# Reshaping a minibinder against a DUF6922 domain-containing protein

The target is a DUF6922 domain-containing protein from Bacteroidota.

Target sequence: MEKLTKNIPNLHPKFFWDFRFDSIDWDGGYKMVIARIVERGGQDQIDEIVRFYGREKVIKAVREEISFLPNYAIEDALKFFPELKKEEMHCYVNRKDKPYHWI

Starting binder sequence: SLLSYTVLMRMEDDDRNILTVEDENGKEYVIYIYSSGSILIYDLEDYINNPDPEAEKYTIKQILKATEDELEAIVEDENGNEYIVRLVVPPR

Predicted structure:
């Protein structure tokens, strides 16, 4: 027996204007989704990714898996997730070691 | 010729950067920059609405400037025409 309702997070499409929203892989694409909401979302959107993915998965993604966030988004991540330390975040530490990371 | 863009969003994975950008007129594009030096540039509306979008394809020939906030490079299209690509992350 199969439920007909797709399980997707209640996130505003405006944060994903550069994607076809109906085609987003919410499960496999979680790193992109989390990064986007940390950068552009407010507390209500942060609460929703925590509900949908679980706090442990979100913290792990922000600490260890997301490769890039702009500086202001790193500062916001530290406010959203007091468990984090900047020196533990891959996107922060990696940035200082790769000045030519465009390629 | 100059291809000049402001970076609106940036994502990275193992072998590429994926950028959402805008040109001087505010028209938006998606740019893939591969570790091989290949660059694909898609019109954003085509990218999101077309299941098989078309890209303008370029290869990096020479990096002129590469900082955290700027890339400037000489690129070559499929016909051998050379352009300068300039990508700039605006200040916060």
């Amino acid at each position: 027996m199969e439920k007909l309702t797709k399980n997707i997070p209640n996130l505003h499409p405006k944060f994903f204007w550069d994607f076809r929203f109906d085609s987003i892989d919410w499960d496999g694409g979680y790193k992109m989704v989390i990064a986007r909401i940390v950068e552009r979302g407010g507390q209500d959107q942060i609460d929703e990714i925590v509900r949908f993915y679980g706090r442990e998965k979100v913290i792990k993604a922000v600490r260890e898996e997301i490769s890039f966030l702009p500086n202001y988004a790193i500062e916001d991540a530290l406010k959203f997730f007091p468990e984090l330390k900047k020196e533990e975040m891959h996107c922060y530490v990696n940035r200082k070691d790769k000045p030519y990371h465009w390629i | 010729s100059l291809l000049s863009y402001t970076v609106l969003m940036r994502m990275e994975d193992d072998d590429r950067n994926i950028l959402t950008v805008e040109d001087e007129n505010g028209k938006e594009y998606v740019i893939y920059i591969y570790s091989s030096g290949s660059i694909l540039i898609y019109d954003l509306e085509d990218y999101i609405n077309n299941p098989d979008p078309e890209a303008e394809k370029y290869t990096i020939k020479q990096i002129l400037k590469a900082t955290e906030d700027e890339l400037e490079a000489i690129v070559e299209d499929e016909n051998g025409n050379e352009y300068i690509v300039r990508l700039v992350v605006p200040p916060r």

All structures and binding outcomes here are computed predictions, not experimental measurements.

## The first strand and other contact sites

Q: What happens with phenylalanine in place of Met9 and lysine in place of Glu28, on the binder's first and third strands?

A: The modelled interface deteriorates sharply. Phe9 keeps methionine's contacts with target Trp17, Arg36 and Glu39 but loses Arg40, while Lys28 touches target Trp17 without glutamate's hydrogen bond. Two bonds to target His101 also disappear. Either substitution could be responsible, and the starting design remains the template, the best design so far.

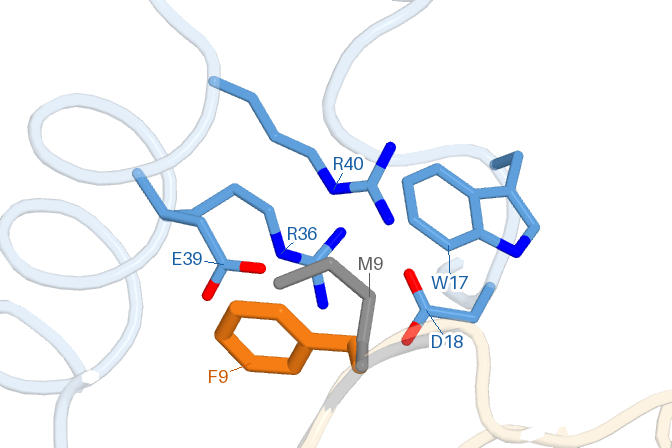
Phenylalanine (orange) in place of Met9 (gray), with target Trp17, Arg36, Glu39 and Arg40 (blue). The close-ups each come from a single predicted structure, whose polar contacts are dashed; the description keeps to bonds found in a majority of the models.

Q: What about phenylalanine in place of Met11 on the first strand, with glutamate in place of Ala66 on the fifth?

A: The modelled interface improves, and this mutant becomes the template. Position 11 keeps target Met32 and trades Phe19 for Lys31. Position 66 leaves target Tyr100 to lie against Trp102 and hydrogen-bond to its backbone. The contributions cannot be separated here.

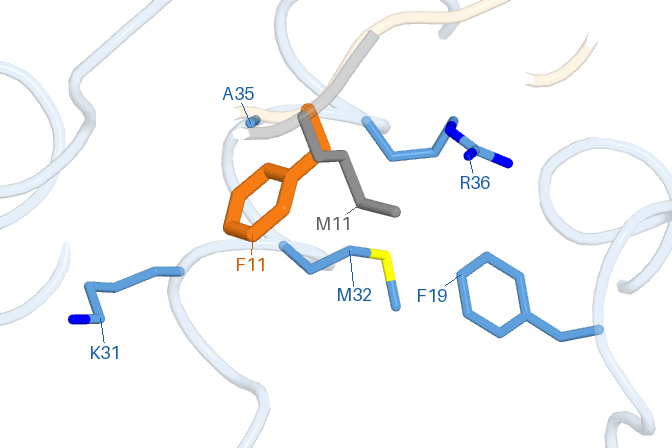
Phenylalanine in place of Met11, with target Phe19, Lys31 and Met32.

Q: How does tyrosine in place of Phe11 fare alongside valine in place of second-strand Thr20?

A: The pair is predicted to be severely damaging. In the template, Phe11 rests on target Lys31 and Met32, while Thr20 touches target Trp17 and hydrogen-bonds to Asp18. Valine lacks the hydroxyl for that bond, but the mutant cannot be placed reliably, so its contacts are unknown.

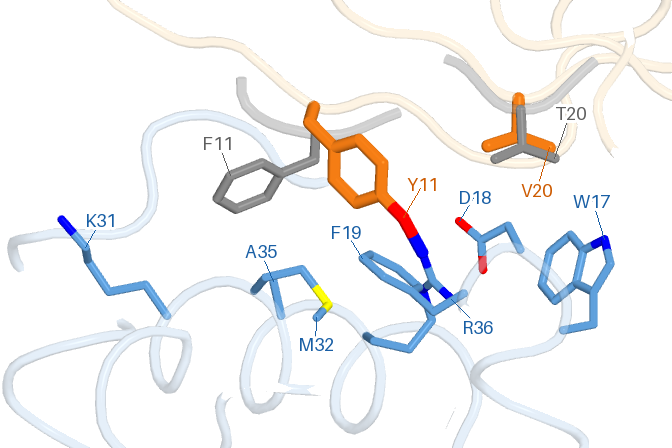
Tyrosine in place of Phe11 and valine in place of Thr20, with target Trp17, Asp18, Lys31 and Met32.

Q: What follows from arginine in place of first-strand Glu12?

A: The modelled interaction gets weaker. Position 12 leaves target Ser67 and bonds to the backbone of target Ile103, but its positive charge lies near target Lys98. Repulsion may outweigh the new bond.

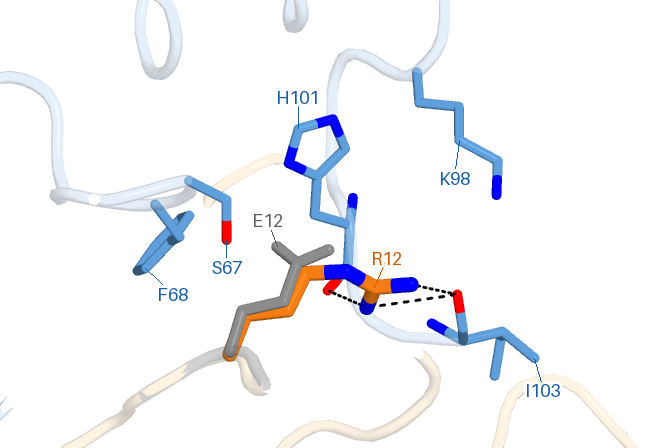
Arginine in place of Glu12, with target Ser67, Lys98 and Ile103.

## The helix, the sheet and a loop

Q: What does phenylalanine in place of Leu44 in the helix do, together with aspartate in place of sixth-strand Glu70?

A: This mutant is predicted to impair binding greatly. Leu44 contacts target Asp18 in the template, and Glu70 only grazes target Trp102. No dependable arrangement emerges for the mutant, leaving the cause unresolved.

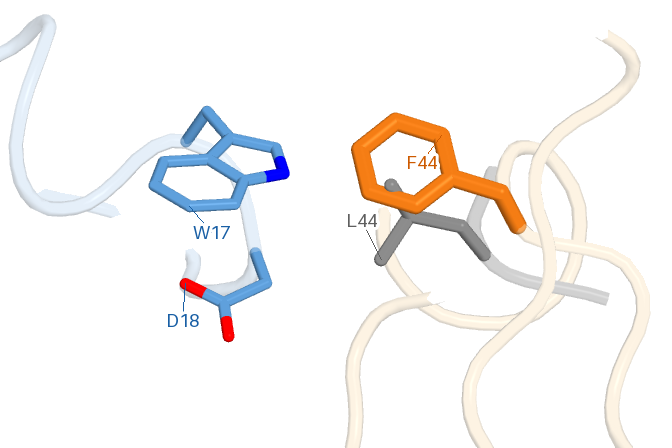
Phenylalanine in place of Leu44, with target Trp17 and Asp18.

Q: How does the template respond to leucine in place of Phe11?

A: The modelled interaction gets much weaker. Leucine keeps target Met32 but loses Lys31, and binder Ile48 parts from target Asp18. Hydrophobicity alone seems insufficient: a broad ring may better cover the methionine and the lysine's carbon chain.

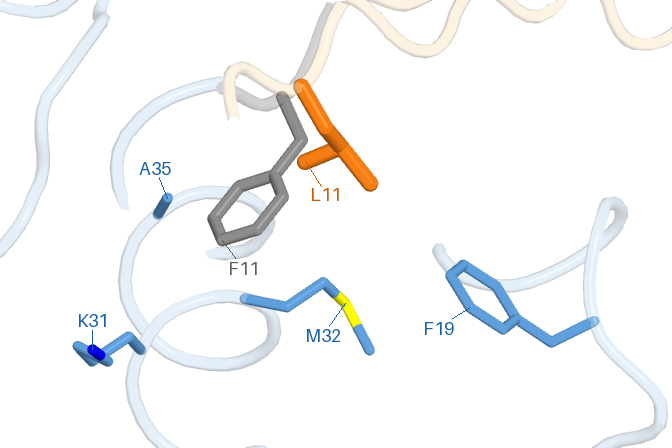
Leucine in place of Phe11, with target Lys31 and Met32.

Q: What is the effect of phenylalanine in place of Ser35, in a loop?

A: It is predicted to be advantageous, and Phe35 joins Phe11 and Glu66 in the template. Serine scarcely reaches target Ile103, whereas the ring settles against it, plausibly burying more nonpolar surface. Binder Asn17 regains a bond to the target His101 backbone, although binder Ile33 loses its packing with target Ile103.

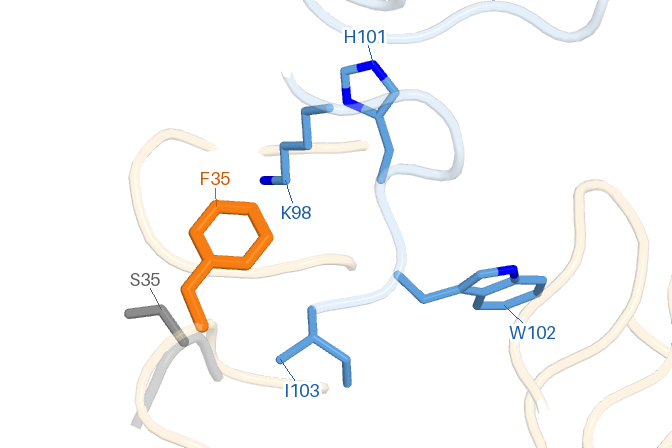
Phenylalanine in place of Ser35, with target Trp102 and Ile103.

Q: What comes of glycine in place of Phe11, with valine in place of sixth-strand Leu71?

A: The modelled interface deteriorates badly. Val71 retains leucine's partners, target Trp102 and Ile103, while Gly11 gives up target Lys31 and Met32 and holds no lasting contact. The missing ring is the likelier cause, though the shorter valine may contribute.

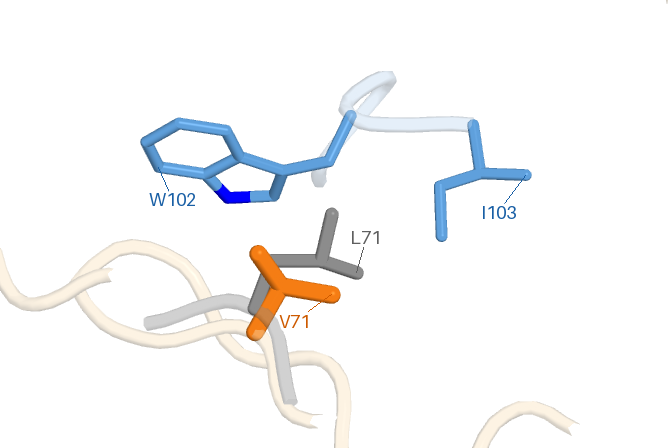
Valine in place of Leu71, with target Trp102 and Ile103.

Q: And glutamate in place of Phe11?

A: It is predicted to be highly damaging. Glutamate touches target Met32 but loses Lys31, forming no salt bridge despite their opposite charges. This patch appears to reward nonpolar coverage over charge pairing.

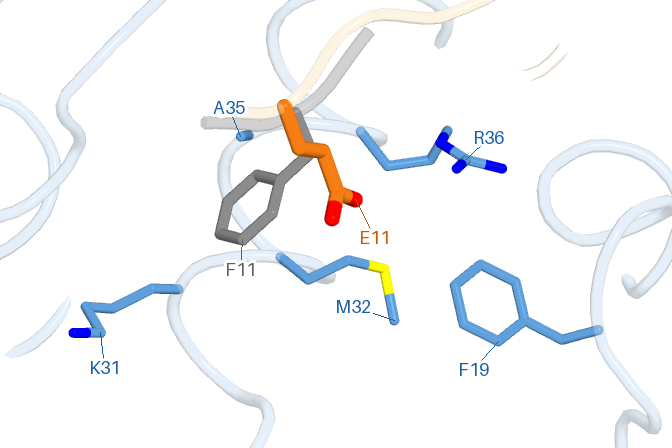
Glutamate in place of Phe11, with target Lys31, Met32 and Arg36.

Q: What results from glycine in place of Met9 and threonine in place of Glu70?

A: The modelled interaction gets far weaker. Met9 lies across target Trp17, Arg36 and Arg40, whereas glycine merely brushes Arg40. Position 70 hardly meets target Trp102 in either form, so the lost methionine packing probably matters more.

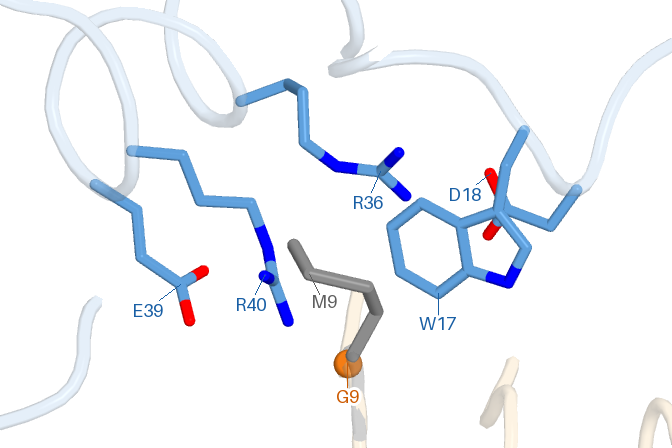
Glycine in place of Met9, with target Trp17, Arg36 and Arg40.

## Around the target's Trp17 and C-terminal tail

Q: How does the binder fare with tryptophan in place of first-strand Leu8 and phenylalanine in place of third-strand Ile33?

A: The modelled interface deteriorates. Trp8 preserves the contact with target Trp17 and the backbone hydrogen bond to target Arg40. Phe33 packs against target Ile103, which Ile33 only skims, but binder Leu71 loses that same partner. Crowding is possible, though the contacts give no clear explanation.

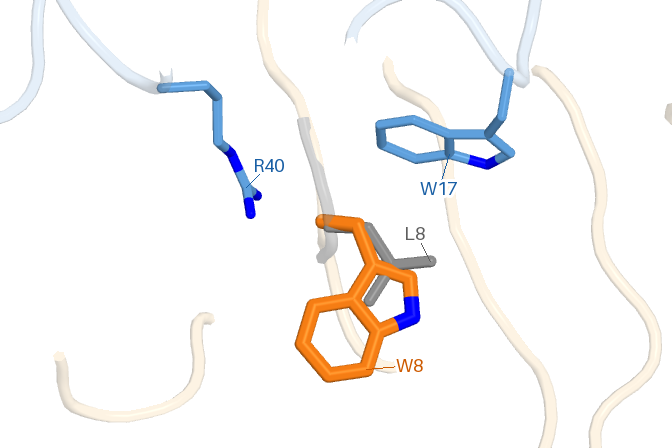
Tryptophan in place of Leu8, with target Trp17 and Arg40.

Q: What happens with phenylalanine in place of Asn17, on the second strand?

A: The substitution is predicted to impair binding. Asparagine hydrogen-bonds to the backbone of target His101 and Trp102, while the ring can only lean against these residues. Binder Leu71 also loses target Ile103. This stretch of backbone seems to need a polar partner.

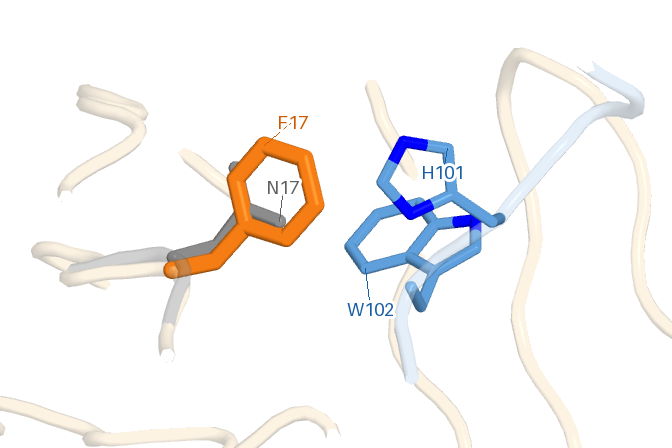
Phenylalanine in place of Asn17, with target His101 and Trp102.

Q: What about aspartate in place of Glu12, with isoleucine in place of seventh-strand Leu87?

A: The modelled interaction weakens. In the current template, Glu12 touches target Ser67 and hydrogen-bonds to His101, whereas Asp12 meets only target Phe68. Position 87 stays against target Trp102. Bonds from binder Asn17 to target His101 and from binder Glu68 to target Asn71 vanish. Aspartate may be too short, though its effect is not isolated.

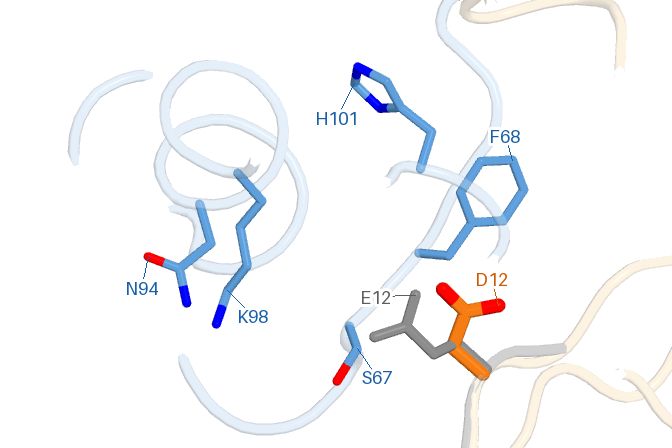
Aspartate in place of Glu12, with target Ser67, Phe68 and His101.

## The first strand and the target surface around Phe68

Q: What does glycine in place of Met9 do when combined with leucine in place of its neighbor Arg10?

A: The combination is predicted to be very damaging. Neither position keeps a stable contact. Methionine's packing against target Trp17, Arg36 and Arg40 is gone, as are arginine's contacts with target Phe68 and Trp102 and its bond to the His101 backbone. The strand probably loses two adjacent anchors.

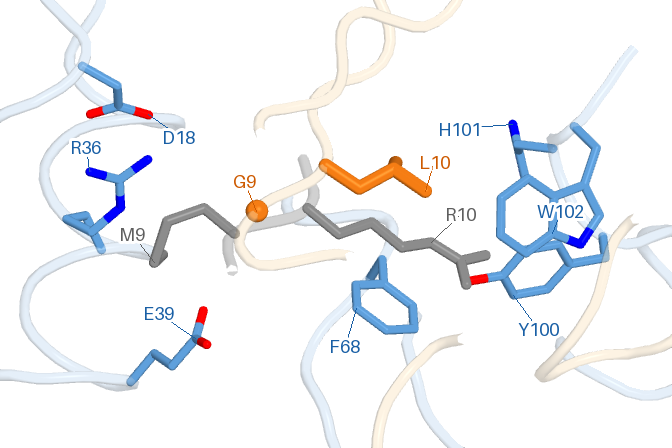
Glycine in place of Met9 and leucine in place of Arg10, with target Arg36, Phe68, His101 and Trp102.

Q: What follows from methionine in place of Phe11 and phenylalanine in place of Leu71?

A: The modelled interface deteriorates steeply. Met11 keeps target Met32 and exchanges Lys31 for Phe19, while Phe71 keeps target Trp102 but loses Ile103. This fits a preference for phenylalanine at position 11, but bulk at position 71 could also hurt.

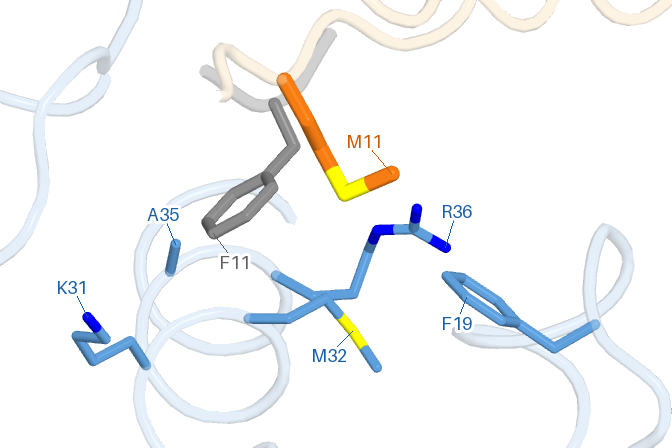
Methionine in place of Phe11, with target Phe19, Lys31 and Met32.

Q: How does glutamate in place of Arg10 fare?

A: It is predicted to be damaging. Glutamate still touches target Phe68 and bonds to the His101 side chain, but arginine's bond to that residue's backbone and its contact with target Trp102 are lost. Binder Glu68 also leaves target Tyr100. The new bond apparently cannot compensate.

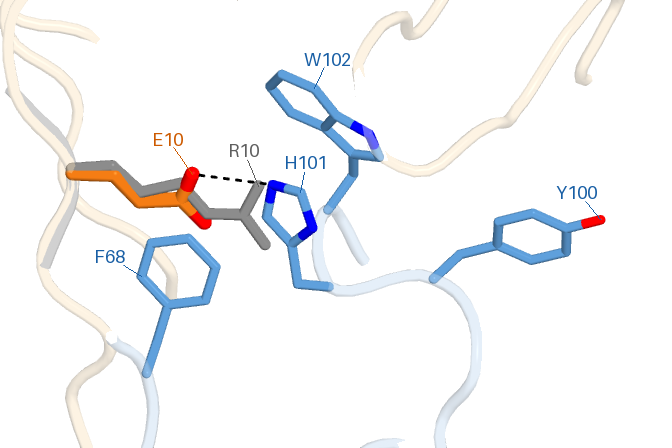
Glutamate in place of Arg10, with target Phe68, His101 and Trp102.

Q: What is the effect of threonine in place of Glu12, with aspartate in place of loop residue Glu68?

A: The modelled interaction gets weaker. Thr12 loses the bond to target His101 and only grazes Ser67 and Phe68. Asp68 bonds to the target Tyr100 backbone, replacing glutamate's packing there and its bond to target Asn71. Shorter reach at either position could explain the result.

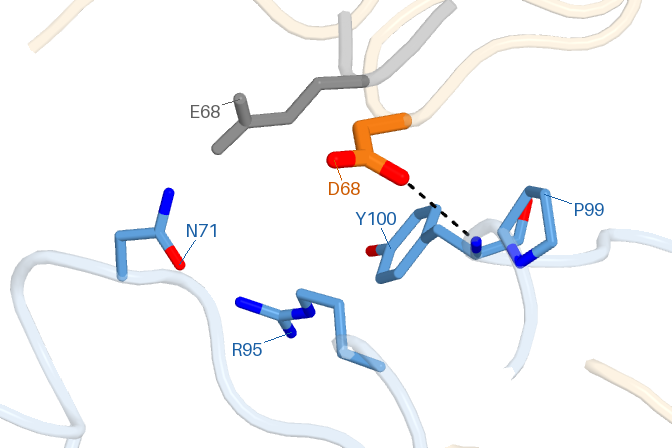
Aspartate in place of Glu68, with target Asn71 and Tyr100.

Q: What does leucine in place of Arg10 do by itself?

A: It is predicted to impair binding. Leucine retains target Phe68 but loses Trp102 and the bond to the His101 backbone, and binder Ile48 loses its backbone bond to target Arg20. Arginine's length and polar tip probably both count. The decline is smaller than when Gly9 accompanies it, suggesting that Met9 contributes in its own right.

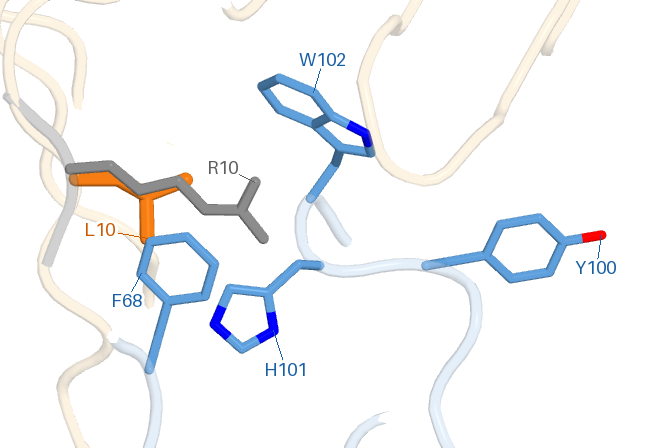
Leucine in place of Arg10, with target Phe68, His101 and Trp102.

## The whole interface

The best design carries phenylalanine in place of Met11, phenylalanine in place of Ser35 and glutamate in place of Ala66. Its interface is modelled with confidence, and its predicted binding is far better than that of the start.

Final binder sequence: SLLSYTVLMRFEDDDRNILTVEDENGKEYVIYIYFSGSILIYDLEDYINNPDPEAEKYTIKQILKETEDELEAIVEDENGNEYIVRLVVPPR

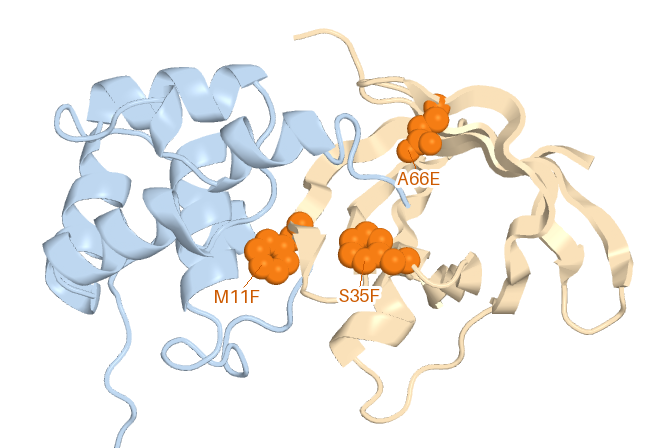
The final complex, with the target pale blue, the binder pale orange and side chains that differ from the start as orange spheres.

The predictions favor a binder whose first strand offers a long nonpolar Met9 across target Trp17, Arg36 and Arg40, and an aromatic Phe11 against target Lys31 and Met32. At the target's tail, they favor hydrophobic cover for Trp102 and Ile103, with binder Phe35 on the isoleucine and binder Leu71 touching both. Polar side chains complete this site: binder Arg10 and Asn17 bond to the tail's backbone, and binder Glu12 reaches target His101. Binder Glu66 and Glu68 also contact the tail, although the evidence for them comes only from paired substitutions.

The predictions disfavor a smaller or negatively charged residue at binder position 11, a positive charge near target Lys98, and nonpolar replacements for binder Arg10 or Asn17. Less certainly, they also argue against removing the side chain of binder Met9 or shortening that of Glu12.